Client: The target is a TIGR03943 family protein from Sporomusa malonica: MTDINFTEVMFEVNSFPNDYVGKEIEITGFVLKDSTMTPTHFALAQYVIVCCSADASPYGLVCKYTTDYPADTWLTIRGTIQLEMQQNKNTTVVNVTTAESVPKPARPYIYPSM

The starting antibody Fv is: VH: QVQLQQSDAELVKPGASVKISCKASGYSFSDPGIHWAKQKPEQGLEWIGYIDAIIGLAKYNEKFKGKATLTADKSSSTAYMQLNSLTSEDSAVYFCKRQNYFHWGQGTTLTVSS VL: DIQMTQSPASLSVSVGETVTITCRASENLKNALAWYQQKQGKSPQLLVYAASNLGDGVPSRFSGSGSGTQYSLKINSLQSEDFGSYYCQHSRRIPWTFGGGTRLEIK

The predicted pose of the binder on its target:
Amino acid sequence: MTDINFTEVMFEVNSFPNDYVGKEIEITGFVLKDSTMTPTHFALAQYVIVCCSADASPYGLVCKYTTDYPADTWLTIRGTIQLEMQQNKNTTVVNVTTAESVPKPARPYIYPSM
Amino acid sequence: QVQLQQSDAELVKPGASVKISCKASGYSFSDPGIHWAKQKPEQGLEWIGYIDAIIGLAKYNEKFKGKATLTADKSSSTAYMQLNSLTSEDSAVYFCKRQNYFHWGQGTTLTVSS
Amino acid sequence: DIQMTQSPASLSVSVGETVTITCRASENLKNALAWYQQKQGKSPQLLVYAASNLGDGVPSRFSGSGSGTQYSLKINSLQSEDFGSYYCQHSRRIPWTFGGGTRLEIK
């Protein structure tokens, strides 16, 4: 996966995860956490700005890995897509095999193709 | 708890349009969207389509292209389905569902009557 | 499109009996299959997800089984509140499709 197609890939994987279970993915983004996540889980996201909107929204995937990274750390990760099931909910998760810290991009925002 | 609140039942005339709403408890980077389905009286369910409320991208069952238009307002956590050029074949109960959850909204009954 | 064949279309049974409803898919679903119960005038309510996992609060008399292209919902010791319609639904890929339904009625 390349940065050019970030939004399209995130859309496909989050929206139709059963097409992608077992497939490998490489994504780059920043670490985002909420209070419900365990230390082995974090989101890897980028901010997306949709046409005619002033607001940027985080968009990405939940990742599972043994290393706990600080929020806002930029990573490139590789892993395998899987589903985790809890409380009548299926969550798409990347089971990370490698992670690499990378510099924050000069333009840390994605403008989706129209 | 994830809650879905659909708009009230509609009684409309043939040829008109209607817009049905589905308010969610909030969208997130890992659960960005809403599915829609149709159920005619004493008939089975049909999937209409899906919209990602964060990026505004929709996918449709080919059968409903041109009939249904899906939109979303992420600030109000509300998805919308507009149905155009209504006929009696559009009389049905319409349900919405969060992508990652298995329960459906309460349904919105549409009656198209001359 | 993945075709879903649900059988039987209807059953007339008594309280206390055991019933089995089946769904067959035209392609391997990889367990991306749910079972729903629907009472007249109500939305579908989850019974089983991912082929065999009971939904929260679903009585243990319900069970799901199967893999690949064939799946079953079993109701042991049927209760009066179990009468209604039942649907399988796959989420393997779009478009999602539903079984034709099974109407479970009191004999």

What does the site look like?

Consultant: The structures and binding outcomes here are all predictions, with no measurements behind them. Antibody residues carry HC or LC for heavy or light chain, unprefixed residues are the target's, and numbering runs sequentially along each chain.

CDR-H2 covers an aromatic patch formed by F11, F16 and Y59, where HC D52 hydrogen-bonds to Y59 and HC K59 pairs with E12. HC F29 rests against L32, A43 and Y59. CDR-H3 meets K89 and N90, while the light chain reaches F16, N18, D19 and the stretch from M85 to N88. Each variant is compared with the template, meaning the best design so far.

Client: Would HC Y101F disrupt binding to the target?

Consultant: No, predicted binding looks undisturbed, and the template stays. Either ring lies against K89, so this CDR-H3 hydroxyl seems dispensable.

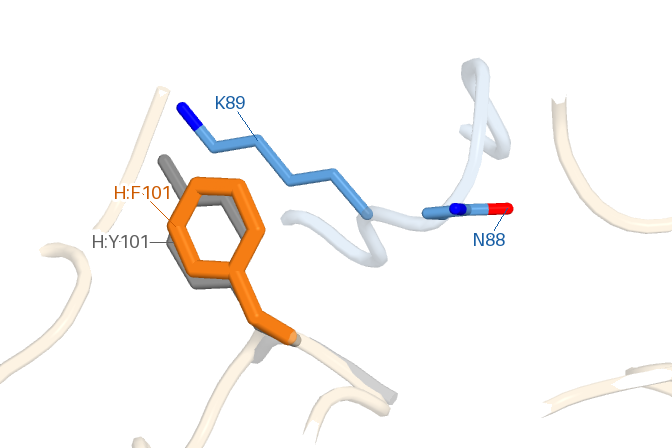
HC Y101F beside target N88 and K89, with the old side chain gray, the new one orange and target residues blue. Only one of the repeated predictions is pictured each time, with dashes for its possible hydrogen bonds; the discussion ignores those that don't recur across predictions.

Client: Is HC D52T with HC L57I an improvement or a regression?

Consultant: A large predicted regression. Both original residues touch F11, and the aspartate bonds to Y59. The variant has no reliable placement on the target, so neither mutation can be singled out.

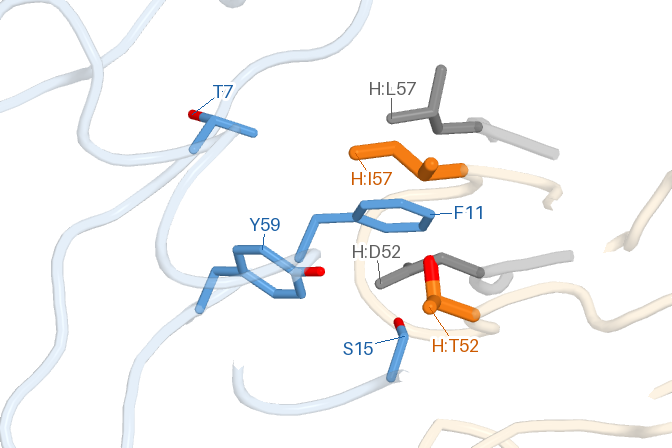
HC D52T and HC L57I laid onto the template's pose, near target F11 and Y59.

Client: Tighter or looser binding after HC I54W and HC I55L?

Consultant: Looser, as modelled. The tryptophan extends from Y59 to S57 and P58, bonding to the P58 backbone. But the leucine keeps only Y59, giving up T7 and F11, and HC F29 loses its backbone bond to N14. The added contacts apparently do not compensate.

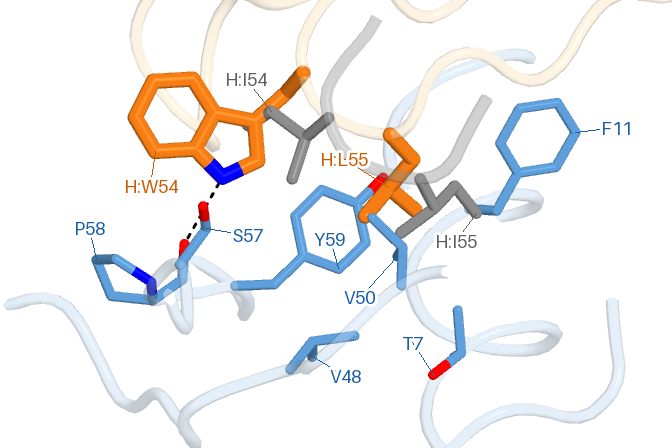
HC I54W and HC I55L with target T7, F11, S57, P58 and Y59.

Client: Is HC P32E with HC D52S harmful or helpful?

Consultant: Very harmful, the prediction suggests. The CDR-H1 proline only grazes N14, whereas the aspartate engages F11 and Y59. No dependable pose emerges to show what the replacements do.

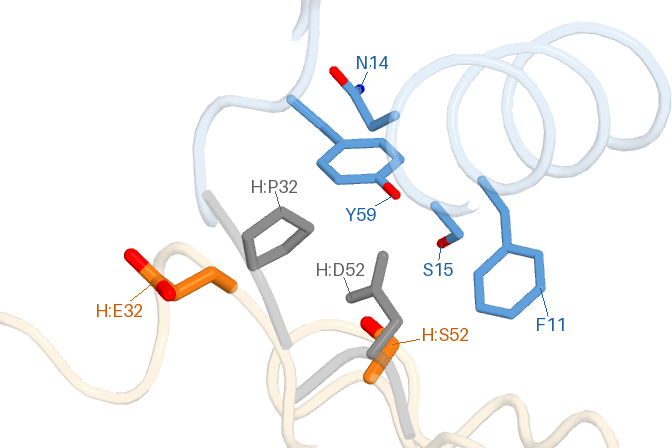
HC P32E and HC D52S with target F11, N14 and Y59.

Client: Suppose LC R92K were present. Would this be a poorer binder?

Consultant: No, it is expected to be about as good, and the template is unchanged. Lysine loses this CDR-L3 residue's bond to the N18 backbone but keeps the salt bridge with D19, suggesting that the charge matters more.

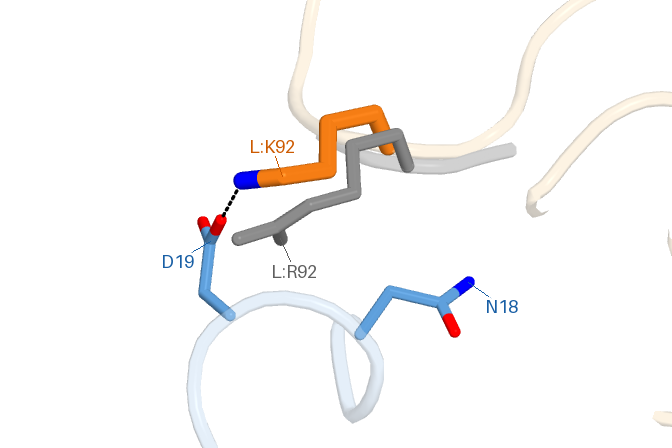
LC R92K beside target N18 and D19.

Client: Characterise the effect of HC I54G with HC Y101R.

Consultant: Strongly unfavourable: predicted binding suffers, and the pose is uncertain. Glycine removes a side chain that touches Y59, and arginine puts positive charge where tyrosine meets the positive K89. Either could be costly.

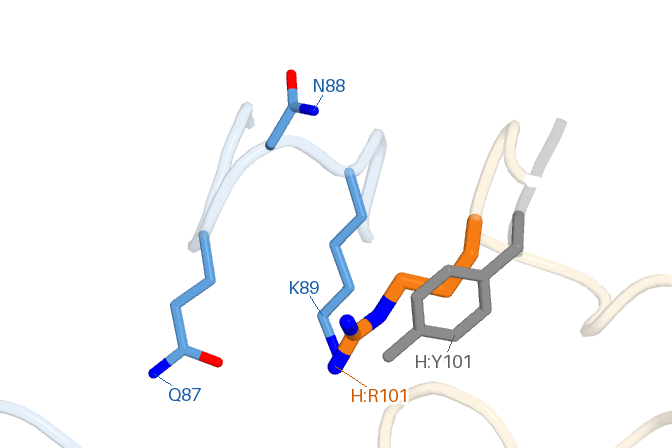
HC Y101R near target Q87, N88 and K89.

Client: Would HC I55L with HC L57P disrupt binding?

Consultant: Yes, severely, in the prediction. Both original side chains help cover F11, and the variant finds no convincing pose. Proline restricts the backbone and might distort CDR-H2, though this pair does not isolate it.

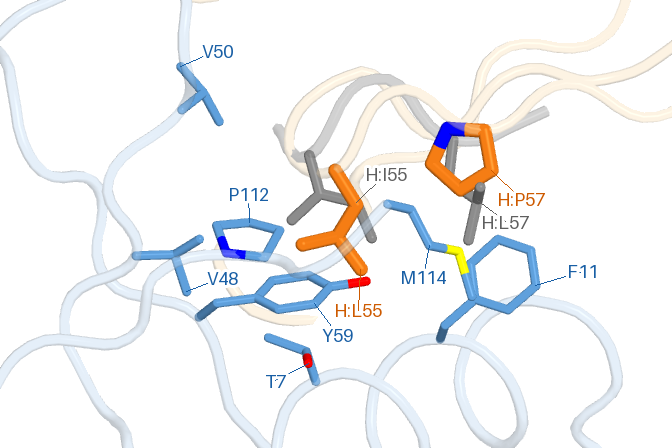
HC I55L and HC L57P with target T7, F11 and Y59.

Client: Is HC L57Y with LC D56T a step forward or back?

Consultant: Neither; it is computed to be on par, so the template stands. Tyrosine keeps F11, adds E8 and bonds to the S113 backbone. In CDR-L2, threonine retains the backbone bond to N88 but loses the packing against Q87 and N88. Gain and loss may cancel, or both may be minor.

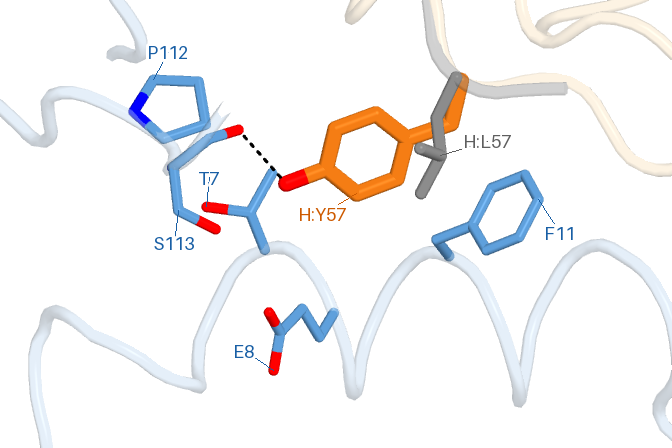
HC L57Y with target E8, F11 and S113.

Client: Tighter or looser after HC D52W?

Consultant: Far looser, by prediction. Tryptophan still touches F11 and Y59 and adds T7, but the hydrogen bond to Y59 disappears. So do those from HC Y50 to S15 and HC F29 to N14, despite new contacts elsewhere. A bulky ring probably unsettles a spot suited to a small hydrogen-bond acceptor.

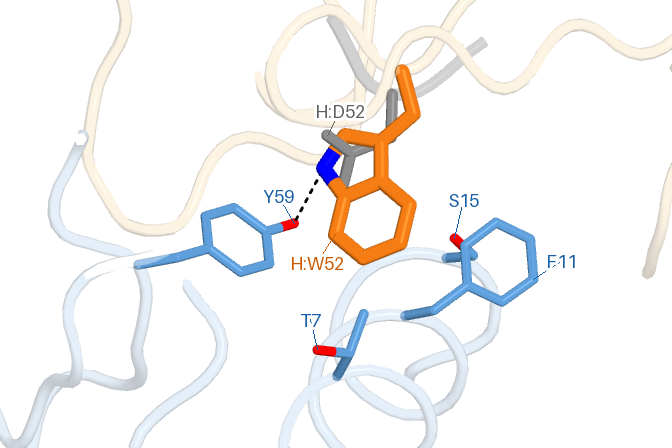
HC D52W among target T7, F11, S15 and Y59.

Client: Is HC L57F with LC R92N harmful or helpful?

Consultant: Harmful, as computed. Phenylalanine spreads from F11 to T7, E8 and P112, but the short, neutral asparagine loses the D19 salt bridge and the N18 bond. HC N100 also loses contacts with N90. The missing charge is a plausible cause, though not an isolated one.

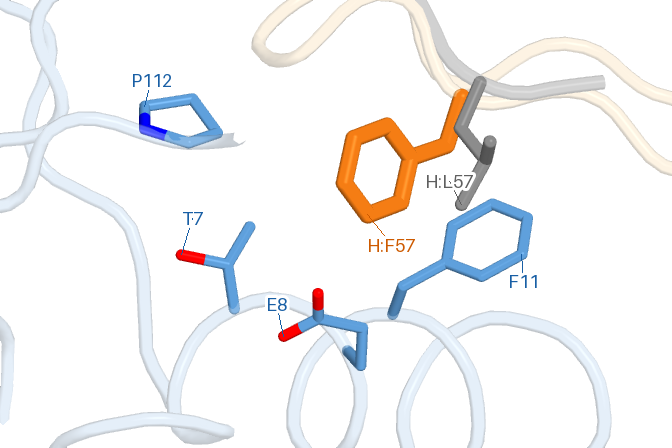
HC L57F with target T7, E8, F11 and P112.

Client: Suppose HC L57R were present. Would binding be poorer?

Consultant: No, it is predicted to be better, and this variant becomes the template. Arginine lies against F11 as leucine does, and HC F29 picks up V62. The contacts explain little, though a positive charge near the acidic E8 may help.

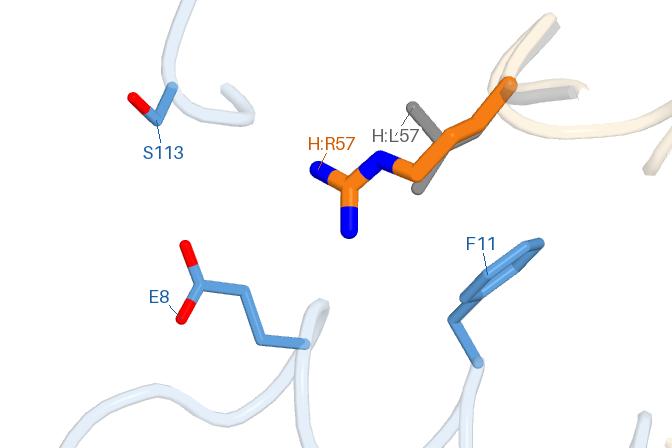
HC L57R near target E8, F11 and S113.

Client: How would you characterise HC D52S with LC D56F?

Consultant: Very unfavourable for modelled binding. Serine keeps F11 but loses Y59 entirely, perhaps because it is too short. Phenylalanine keeps the backbone bond to N88 without the packing against Q87 and N88. That packing is also missing from the neutral variant containing LC D56T, so suspicion falls more on the serine.

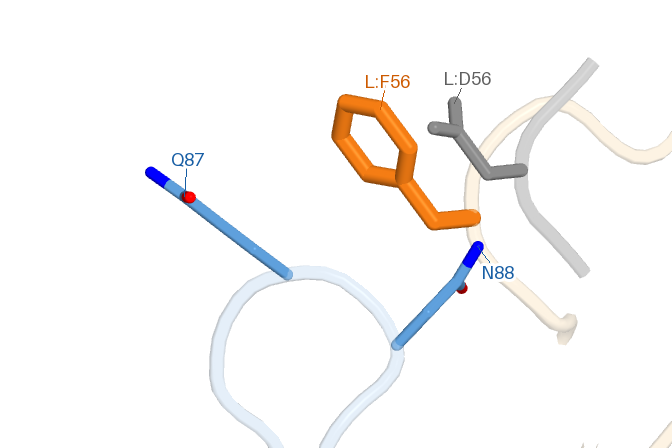
LC D56F beside target Q87 and N88.

Client: Would HC I55L alone disrupt binding?

Consultant: No, computed binding looks about the same, and the template keeps isoleucine. Leucine covers T7, F11 and Y59 too, although HC F29 loses V62. This points toward HC I54W and HC L57P as the trouble in the earlier pairs, with the caveat that the template differs.

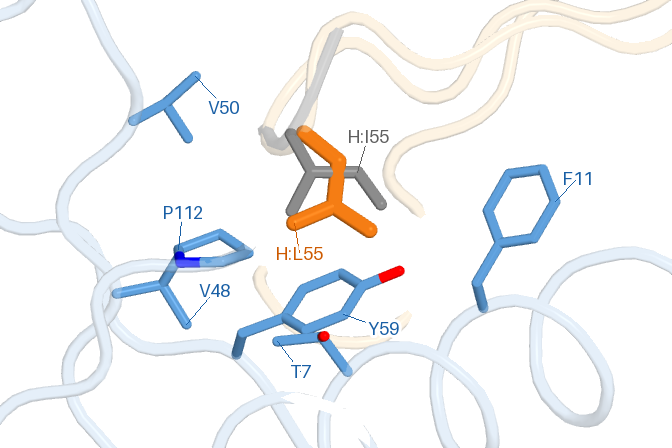
HC I55L with target T7, F11 and Y59.

Client: Is HC Y101D with LC I94G an improvement or a regression?

Consultant: A predicted improvement, and both mutations join the template. Aspartate turns simple packing against K89 into a salt bridge. Glycine nearly lets go of F16, but HC H35 and HC W47 now meet that ring, perhaps because there is more room. HC R57 also pairs with E8, while HC Y50 and HC Q99 lose hydrogen bonds around N14 and S15. The credit cannot be divided between the mutations.

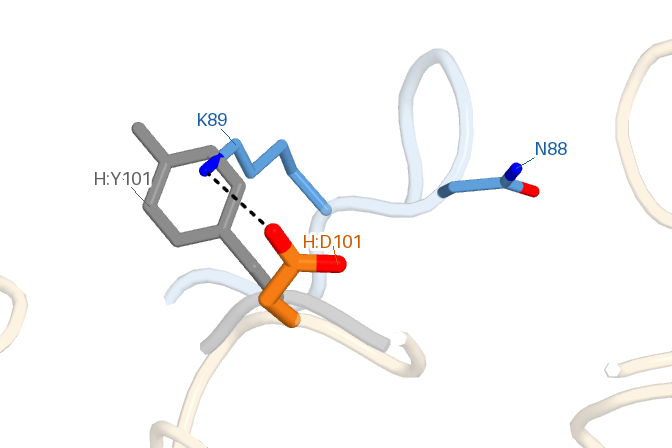
HC Y101D beside target N88 and K89.

Client: Tighter or looser after HC P32I and LC P95R?

Consultant: Tighter, as modelled, and both are carried forward. Isoleucine trades the proline's contact with N14 for Y59, adding hydrophobic cover to that ring. The arginine only brushes F16, from a position with no steady contact before. HC F29 gains A45 and HC I54 gains S57, while light-chain backbone bonds to N18 and D19 are lost. Better heavy-chain packing may explain the gain, but neither mutation is seen alone.

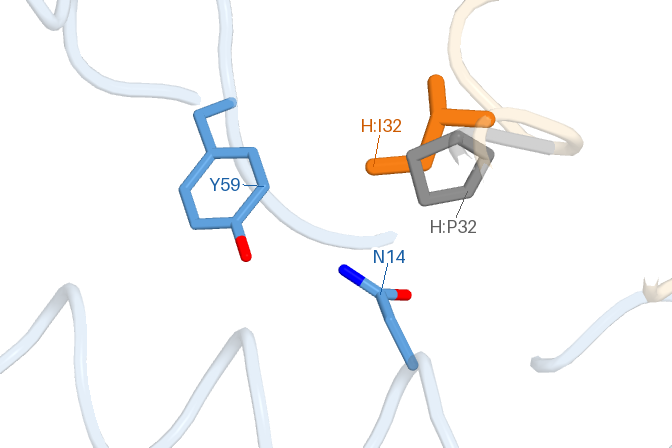
HC P32I with target N14 and Y59.

Client: Is HC I55F with HC K59G harmful or helpful?

Consultant: Very harmful, by prediction, with no trustworthy pose. The isoleucine sits among T7, F11, Y59 and P112, where phenylalanine may be too large. Glycine removes the lysine that pairs with E12, bonds to S15 and lies against F11 and F16.

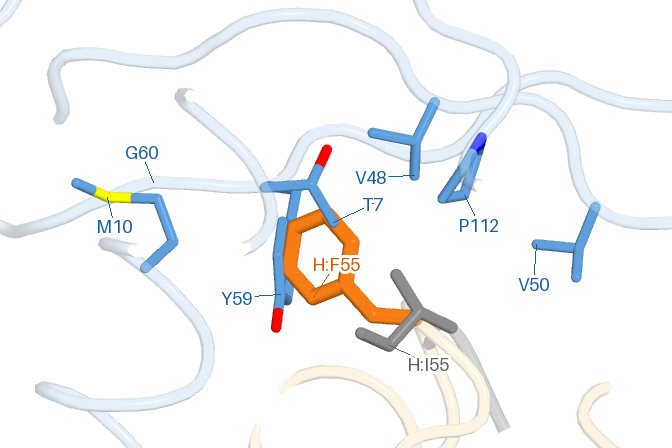
HC I55F laid onto the template's pose, near target T7, Y59 and P112.

Client: Suppose HC I55D and LC W96L were present. Would the binder be poorer?

Consultant: Yes, it is expected to be much poorer, and its placement is unresolved. Aspartate would bring charge into the isoleucine's largely nonpolar surroundings. The tryptophan scarcely reaches F16, but might support the antibody's own structure.

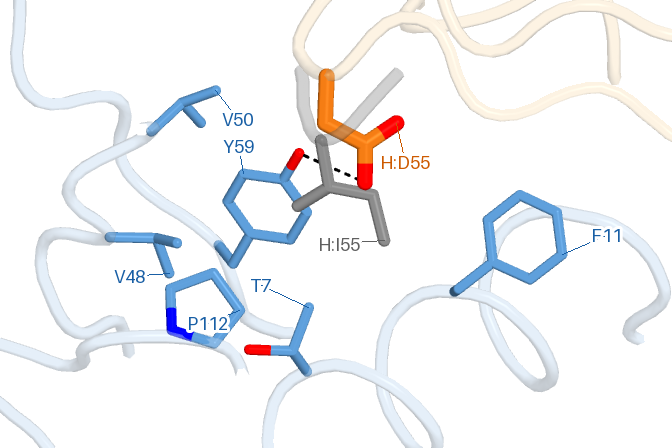
HC I55D with target T7, F11, Y59 and P112.

Client: Characterise the effect of HC D52S with HC I55L.

Consultant: Strongly unfavourable: predicted binding suffers. The pose shifts and both positions leave F11 and Y59. Serine bonds to E12 instead, while leucine merely skims E12 and Y20. Since HC I55L alone is tolerated on an earlier template, the serine is the likelier cause.

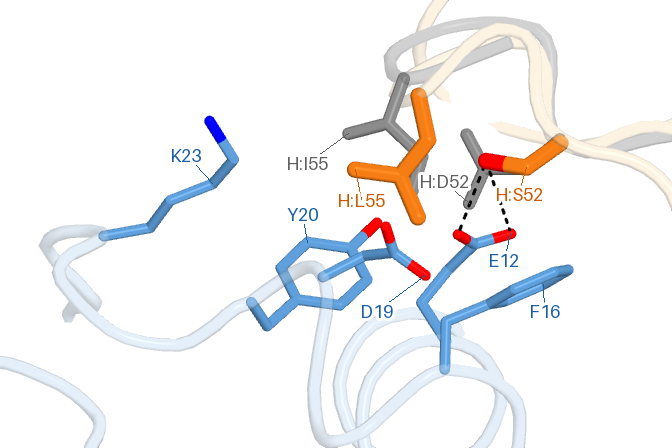
HC D52S and HC I55L near target E12 and Y20, with the old binder laid onto the new pose.

Client: Which design comes out best overall?

Consultant: The one with HC P32I, HC L57R, HC Y101D, LC I94G and LC P95R. Its interface is confidently modelled, and it is predicted to bind far better than the start: VH: QVQLQQSDAELVKPGASVKISCKASGYSFSDIGIHWAKQKPEQGLEWIGYIDAIIGRAKYNEKFKGKATLTADKSSSTAYMQLNSLTSEDSAVYFCKRQNDFHWGQGTTLTVSS VL: DIQMTQSPASLSVSVGETVTITCRASENLKNALAWYQQKQGKSPQLLVYAASNLGDGVPSRFSGSGSGTQYSLKINSLQSEDFGSYYCQHSRRGRWTFGGGTRLEIK

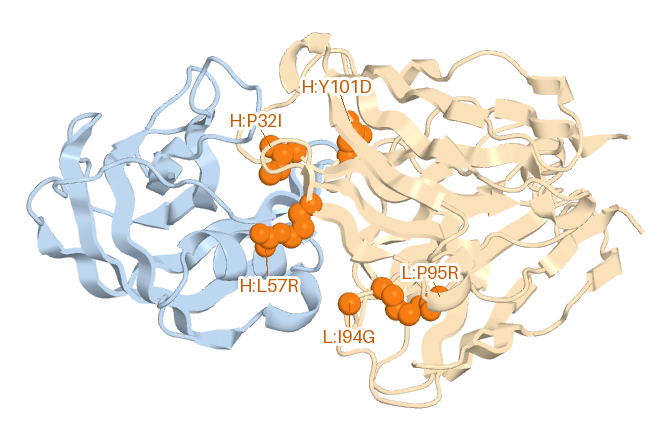
The whole final complex, with the target pale blue, the binder pale orange and side chains that differ from the start as orange spheres.

Client: What does this target want from a binder?

Consultant: The predictions favor close cover of F11 and Y59. That means aspartate at HC 52 to bond with Y59, a medium aliphatic side chain at HC 55, and isoleucine at HC 54 and probably HC 32. HC F29 supplies an aromatic ring for the neighbouring hydrophobic surface, and a small LC 94 may let HC H35 and HC W47 reach F16.

Around that core, they favor complementary charges: HC K59 for E12, a positive LC 92 for D19, and HC R57 near E8. An acid near K89 also seems welcome. The last two pairings are less certain, since the final model shows HC R57 only against F11, and K89 paired with HC D31 rather than HC D101.

Above all, they argue against replacing HC D52, as every variant that does so fares far worse. Paired mutations also caution against glycine or tryptophan at HC 54, an acid or aromatic ring at HC 55, proline at HC 57, glycine at HC 59 and arginine at HC 101. Extra contacts from a larger side chain do not by themselves mean better predicted binding.